# Reading a nanobody interface, side chain by side chain

The target, a universal stress protein family sequence from Desulfovibrio vulgaris: MKLLVPYDGSPQSDKALDTAVHLAQGMGGAIVVVNVVPDLCLMSEEIPAGDCDAVSRALDMNGSVALHRAGEKLKGSGVEVETVMKSGRIVDSILDVAQERSIDCIVIGAHGRHKALRMLLGSVSSKVAELSSCNVLIVK

The starting nanobody: DVQLQESGGGLVQAGGSLRLSCAASGSASEILVVGWWRQAPGKEREFVARIFIGGFISLADSVKGRFTISIDSAENTLALQMNRLKPEDTAVYYCFASGEVKYWGQGTQVTVSS

Folding the sequences together gives this model.
């Protein structure tokens, strides 16, 4: 059984990761951890190129740190782990990884970075649950 | 589809403060930037402040030190705190959200009297 965990280092994504580890340990499964870096520089001319490049580099670095931390956290778990970094649309990238890796269940936090960021990132878990062809477990 | 609704505009004396709020409804996933723009009568729309995904903030030079942009977790809204207002801040203020698609609010009038 293969689980996919969208992960950004937030407390909710940590809870999702912990839940996925517990499940994988119980059934002898494997985990894929994914971080998606949105393609911010596709924004219009309202955002100076220097600003979108700087923000994009920071998001890439934050995602790399988050994935490294997830990998370290899972080393003692006895669970096989792969980390994946994707660039693109957040929901689409999660679903693409789920298909590419033959994922049986997506384990995702109810709210990503912050509850207050619902305007920015708020419906990722709901959209994943709506559009996924495989099972989705929303961790609260 | 996203709908943006501004509130908090009004008439204020120079040196005063106002707080604008923007609520979003509908499908708001995939939004990467939120912020505020303004348009004074007879002038082009100009940038005021924005928050990028990840929490990075930029402000127009004309409002730095006076305006603060934030996401209000208690209200689940985008906020603009405007302090030490000047008559030149008089404008219609628009809430803005952008990602794959751009969304604008209807605007709220801010009038700063001397």
């Amino acid at each position: 059984m293969k689980l996919l965990v969208p992960y950004d280092g937030s407390p909710q994504s940590d809870k999702a990761l912990d839940t996925a580890v517990h499940l994988a340990q119980g059934m002898g499964g494997a985990i894929v951890v994914v971080n998606v870096v949105p393609d911010l520089c596709l924004m219009s001319e309202e955002i100076p190129a220097g600003d979108c490049d700087a923000v994009s580099r920071a998001l890439d670095m934050n995602g790399s740190v988050a994935l490294h931390r997830a990998g370290e956290k899972l080393k003692g778990s006895g669970v096989e782990v792969e980390t994946v970094m994707k660039s693109g649309r957040i929901v689409d990238s999660i679903l693409d990884v789920a298909q590419e890796r033959s994922i049986d269940c997506i384990v995702i936090g109810a709210h990503g970075r912050h509850k207050a960021l619902r305007m920015l990132l708020g419906s990722v878990s709901s959209k994943v649950a709506e559009l996924s062809s495989c099972n989705v477990l929303i961790v609260k | 589809d996203v709908q943006l609704q501004e509130s908090g505009g009004g008439l204020v004396q120079a040196g005063g403060s106002l707080r604008l709020s923007c609520a979003a409804s509908g499908s708001a996933s995939e939004i990467l930037v939120v912020g505020w723009w303004r348009q004074a009568p007879g002038k082009e729309r100009e940038f005021v402040a924005r928050i990028f995904i990840g929490g990075f903030i930029s402000l127009a030079d004309s409002v730095k030190g006076r305006f603060t942009i934030s996401i209000d977790s208690a209200e689940n809204t985008l906020a603009l705190q405007m302090n030490r207002l000047k008559p030149e801040d008089t404008a219609v203020y628009y809430c803005f959200a952008s990602g794959e698609v751009k969304y604008w609010g209807q605007g709220t009038q801010v009038t700063v009297s001397s």

The site combines hydrophobic target residues, including M43, I47 and V55, with charged ones. Initially, the binder's CDR1 and CDR2 loops supply mostly nonpolar contacts, while its CDR3 residues E100 and K102 form salt bridges with target R89 and E46, respectively. Numbering is sequential along each chain, rather than by an antibody convention.

Every structure and outcome here is predicted, and none is measured. Each mutant is built on and compared with the working design, the best so far, and its replacements are kept only if it ranks better.

## 1. V34→A + S98→K

The mutant ranks about the same. Shortening binder V34 removes its contact with target L120, while K98 only grazes target M43 and E46, forming no salt bridge.

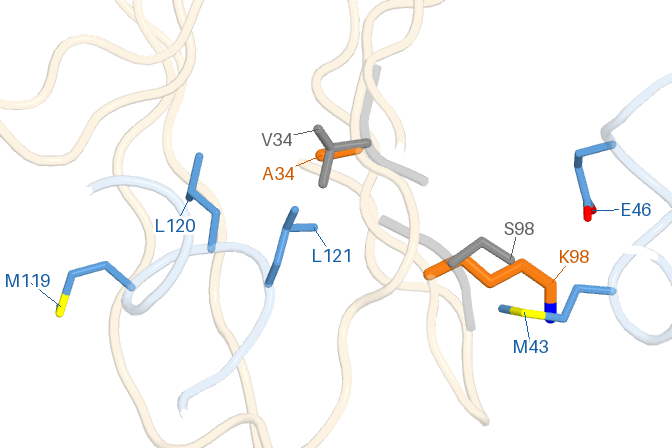
V34→A + S98→K near target M43, E46 and L120, with old side chains gray, new ones orange and target residues blue. Here and below, any dashes link polar atoms that lie close in one sampled model; a bond that most other predictions lack is treated as absent in the text.

## 2. V33→Y + G99→N

Predicted affinity holds steady. Binder Y33 preserves the contact with target I47 and adds a hydrogen bond to E46, while N99 stays marginal. The extra bond may merely repay the cost of taking polar groups out of water.

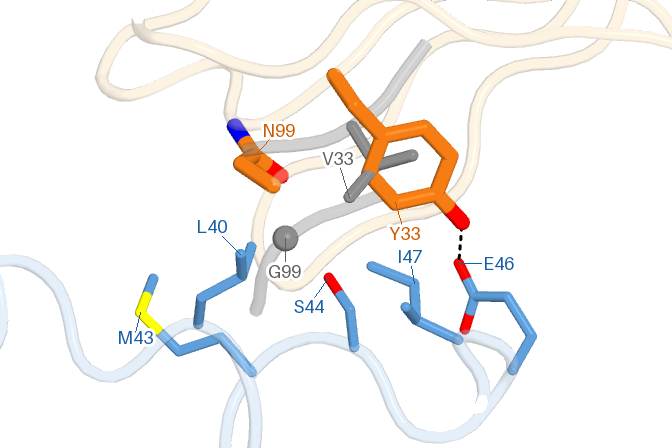
V33→Y + G99→N beside target M43, E46 and I47.

## 3. E30→S

This mutant ranks worse. Binder E30, in CDR1, lies against target R89 and hydrogen-bonds to the backbone of I90. Serine loses both interactions, probably because it is too short.

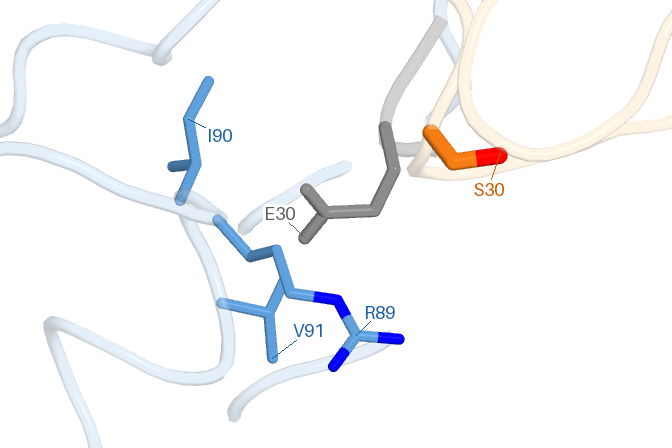
E30→S with target R89, I90 and V91.

## 4. A28→S + F96→H

Predicted affinity rises, and both replacements enter the working design. Binder F96 has no stable target contact, whereas histidine's ring nitrogen allows a hydrogen bond to target E46. Position 28 makes no lasting contact either way, so H96 is the likelier contributor, though it is not tested alone.

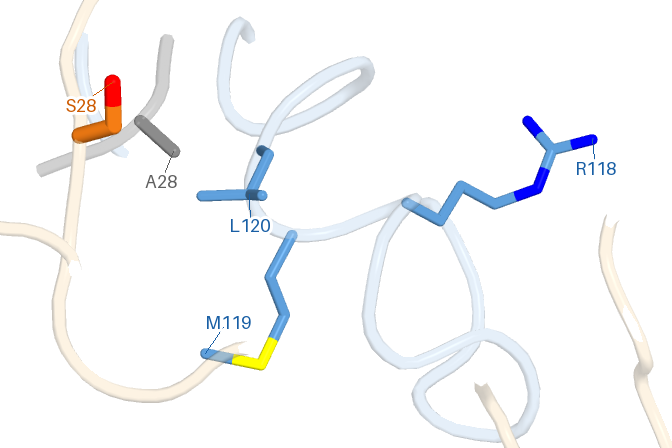
A28→S near target R118, M119 and L120.

## 5. I31→L + F56→L

The pair ranks far worse. Binder F56 spreads its ring over target V55, A58 and L59 on a helix, but leucine reaches only V55. Meanwhile, binder residue 31 moves from target L121 to L120. Lost hydrophobic coverage is a plausible cause, although either replacement could be responsible.

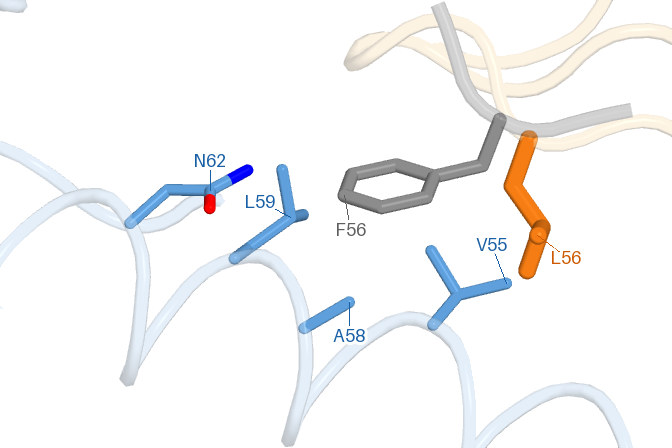
F56→L facing target V55, A58 and L59.

## 6. S29→R + S98→R

This mutant ranks better and becomes the working design. Where binder S98 only brushes target S44, arginine lies along M43 and E46 and forms salt bridges with E45 and E46. Its long stem and broad, positive tip seem suited to this mixed nonpolar and acidic surface. Binder R29 finds no consistent partner.

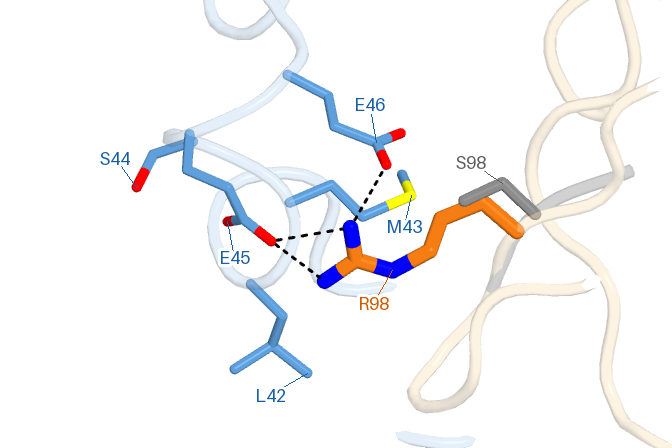
S98→R beside target M43, E45 and E46.

## 7. R98→K + E100→D

Predicted affinity falls sharply, although both replacements conserve charge. Binder K98 gives up arginine's salt bridges for a hydrogen bond to the backbone of target M43. Binder D100 still pairs with target R89, though with less packing. As in the first mutant, lysine fails to bridge to E46, suggesting that charge alone is insufficient at 98.

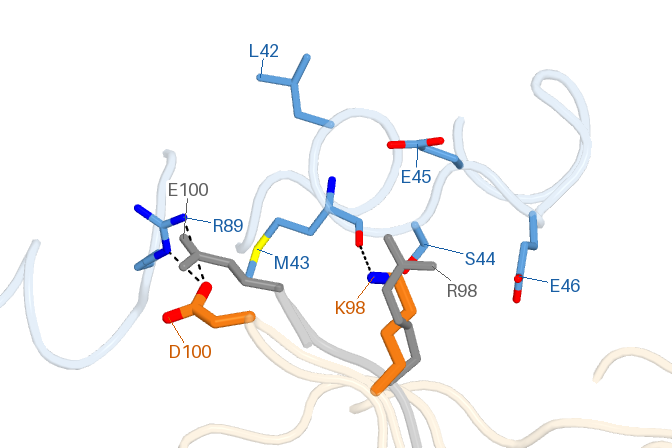
R98→K + E100→D with target M43, E45, E46 and R89.

## 8. I31→A + R50→I

The result ranks worse. Binder A31 gains a backbone hydrogen bond with target L121, while I50 trades arginine's bond to the target E46 backbone for nonpolar contact with I47. Binder E30 also loses its hold on target R89 and I90. These losses may outweigh the new contacts.

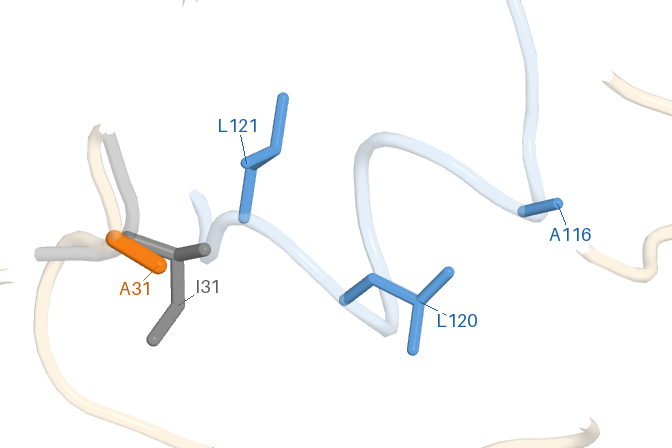
I31→A near target A116, L120 and L121.

## 9. S58→R

With this single replacement predicted affinity rises, so R58 joins the working design. Binder S58, in CDR2, hardly reaches target D51; arginine rests against it and forms a salt bridge. Added length and complementary charge probably explain the gain, which comes despite reduced packing between binder E100 and target R89.

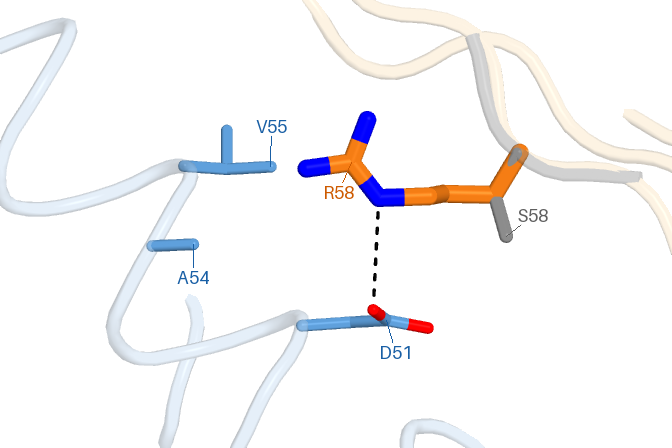
S58→R with target D51, A54 and V55.

## 10. R98→S

Restoring serine ranks worse. It can hydrogen-bond to target E46, but the salt bridge and the contact with M43 disappear, and binder V33 and H96 also lose packing. This isolates the value of R98, which may support its neighbors as well.

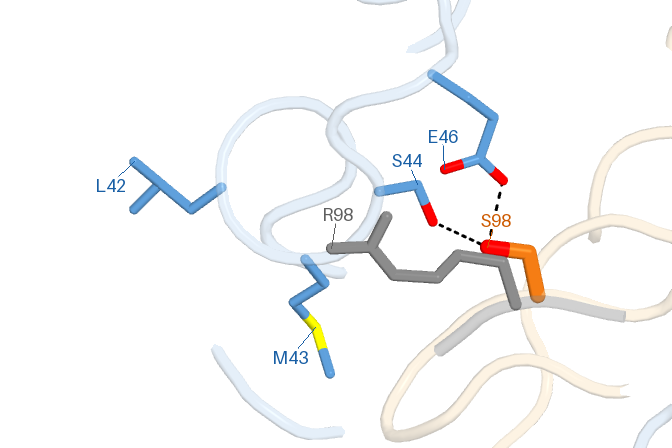
R98→S beside target M43, S44 and E46.

## 11. E100→D

The ranking is essentially unchanged. The shorter acid on the binder still forms a salt bridge with target R89. This tolerance points to R98→K as the likelier problem in mutant 7, although the background now differs by R58.

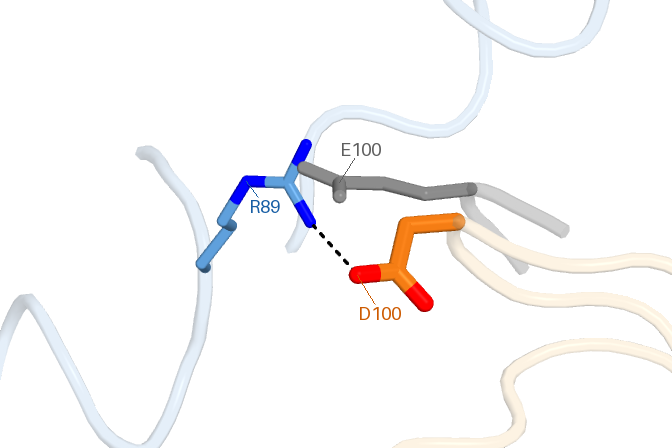
E100→D opposite target R89.

## 12. F52→L + H96→Y

Predicted affinity falls steeply. Binder L52 still touches target I47 and V55, but Y96 lacks histidine's hydrogen bond to target E46. The binder shifts, losing W37's contact and K102's salt bridge with E46, as well as R58's packing against D51. Either replacement might cause the movement.

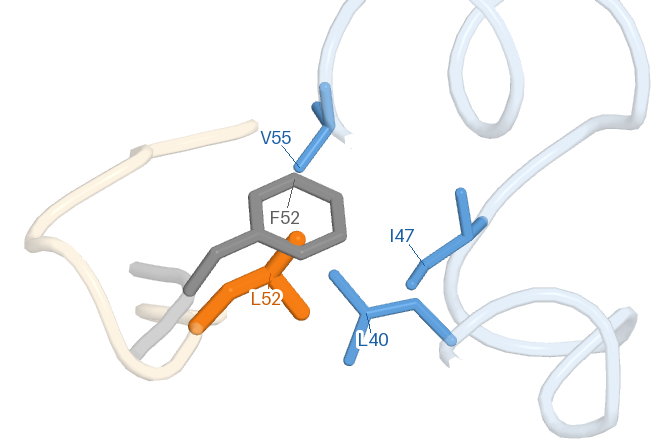
F52→L near target L40, I47 and V55.

## 13. F52→P

This mutant ranks far worse. Binder F52 normally covers target I47 and V55; with proline, the complex cannot be modelled reliably. Proline removes the aromatic ring and constrains the backbone, so both lost packing and a distorted CDR2 are possible.

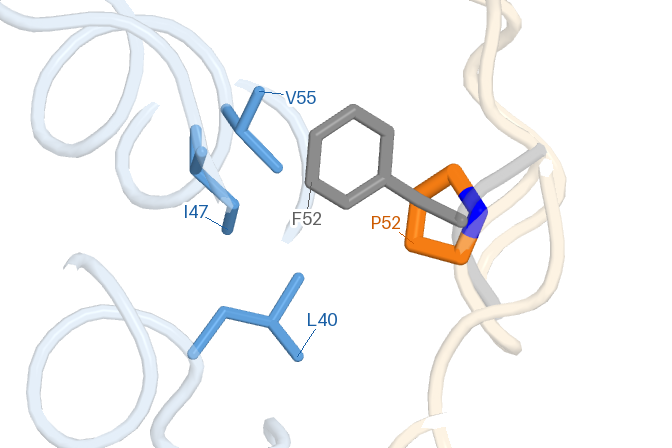
F52→P with target L40, I47 and V55.

## 14. I31→L + G99→K

A large fall in predicted affinity follows. Binder L31 gains contact with target L120, K99 skims M43 as glycine does, and H96 loses packing against E46. These contacts do not explain so large a fall. I31→L also appears in mutant 5, making it suspect and weakening the case against F56→L.

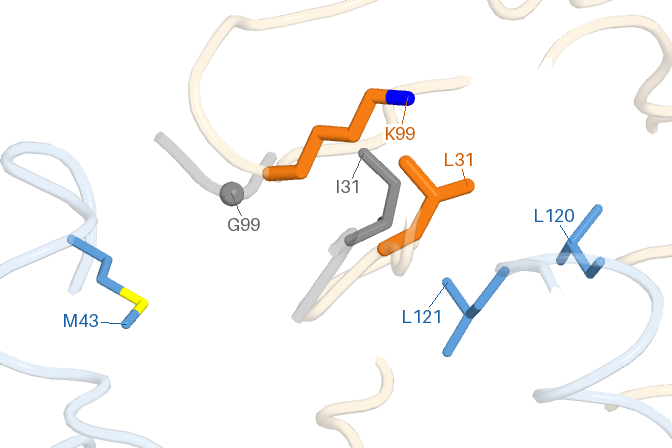
I31→L + G99→K near target M43, L120 and L121.

## 15. R29→D

Reversing this charge leaves predicted affinity about level. Binder R29 has no settled contact, and aspartate only grazes target L121 and K127. This indifference supports R98 as the source of the gain in mutant 6.

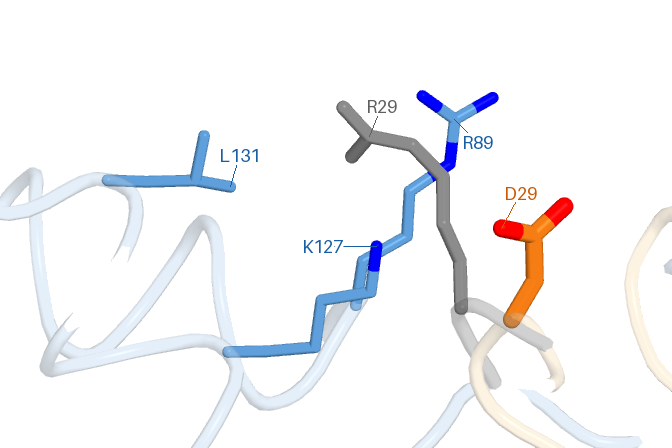
R29→D with target R89, K127 and L131.

## 16. E30→Y + H96→R

Together these rank worse. Binder Y30 touches a broader surface, including target L121 and G122, but loses glutamate's hydrogen bonds to the I90 and V91 backbone. Binder R96 forms a salt bridge with target E46, while K102 loses its own and R98 loses packing there. The positive side chains may be competing for one acid.

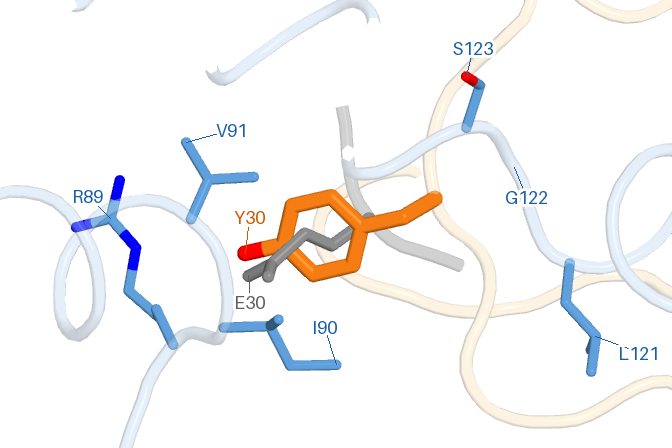
E30→Y beside target R89, I90, V91 and L121.

## 17. F56→T + K102→H

The mutant ranks far worse. Binder T56, like leucine earlier, keeps only target V55 of the helical patch. Binder H102 loses the salt bridge to target E46, and H96 and R98 also lose contacts there. Two regions are disrupted together, so their shares of the fall are unknown.

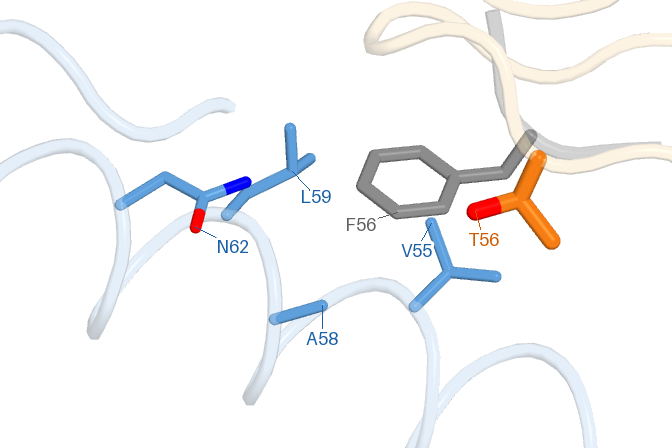
F56→T facing target V55, A58 and L59.

## The resulting design

The best design overall is mutant 9, carrying A28→S + S29→R + S58→R + F96→H + S98→R. It ranks far better than the start, with moderate confidence in its predicted interface.

Its sequence: DVQLQESGGGLVQAGGSLRLSCAASGSSREILVVGWWRQAPGKEREFVARIFIGGFIRLADSVKGRFTISIDSAENTLALQMNRLKPEDTAVYYCHARGEVKYWGQGTQVTVSS

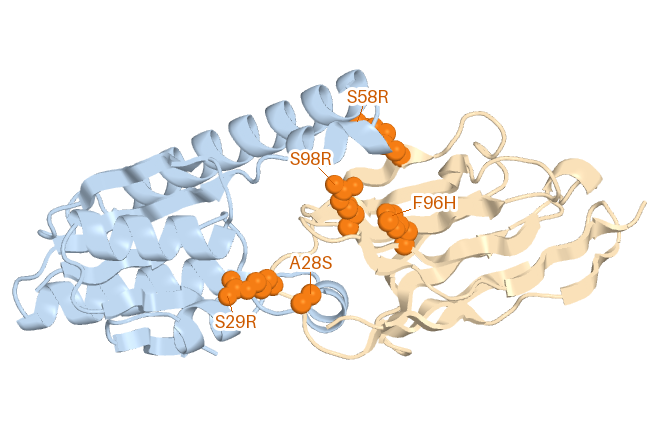
The whole final complex, with the target pale blue, the binder pale orange and side chains that differ from the start as orange spheres.

## What this target wants from a binder

The predictions favor polar and positive side chains around the target's acids. Target E46 is the hub, met by binder H96, R98, K102, W37 and, through its backbone, R50. Target D51 favors arginine at binder position 58. The arginines at 58 and 98 have the clearest support, since each is compared directly with serine.

Near target R89, the models favor acids: glutamate at binder position 30, which reaches the I90 and V91 backbone, and either glutamate or aspartate at 100.

Hydrophobic contacts complete the modelled interface. Binder F52 covers target I47 and V55, and F56 covers V55, A58 and L59. Binder L32 meets target P38, L40 and M43, while I71 meets A116 and L117, though neither binder position is varied.

The predictions argue against proline at binder position 52 and serine at 30 or 98. On evidence from paired replacements, they also discourage shrinking either phenylalanine, substituting lysine at 98, or changing I31, R50, H96 or K102. Position 29 accepts either charge. Around E46, they favor side chains that add an interaction while leaving their neighbors' contacts intact.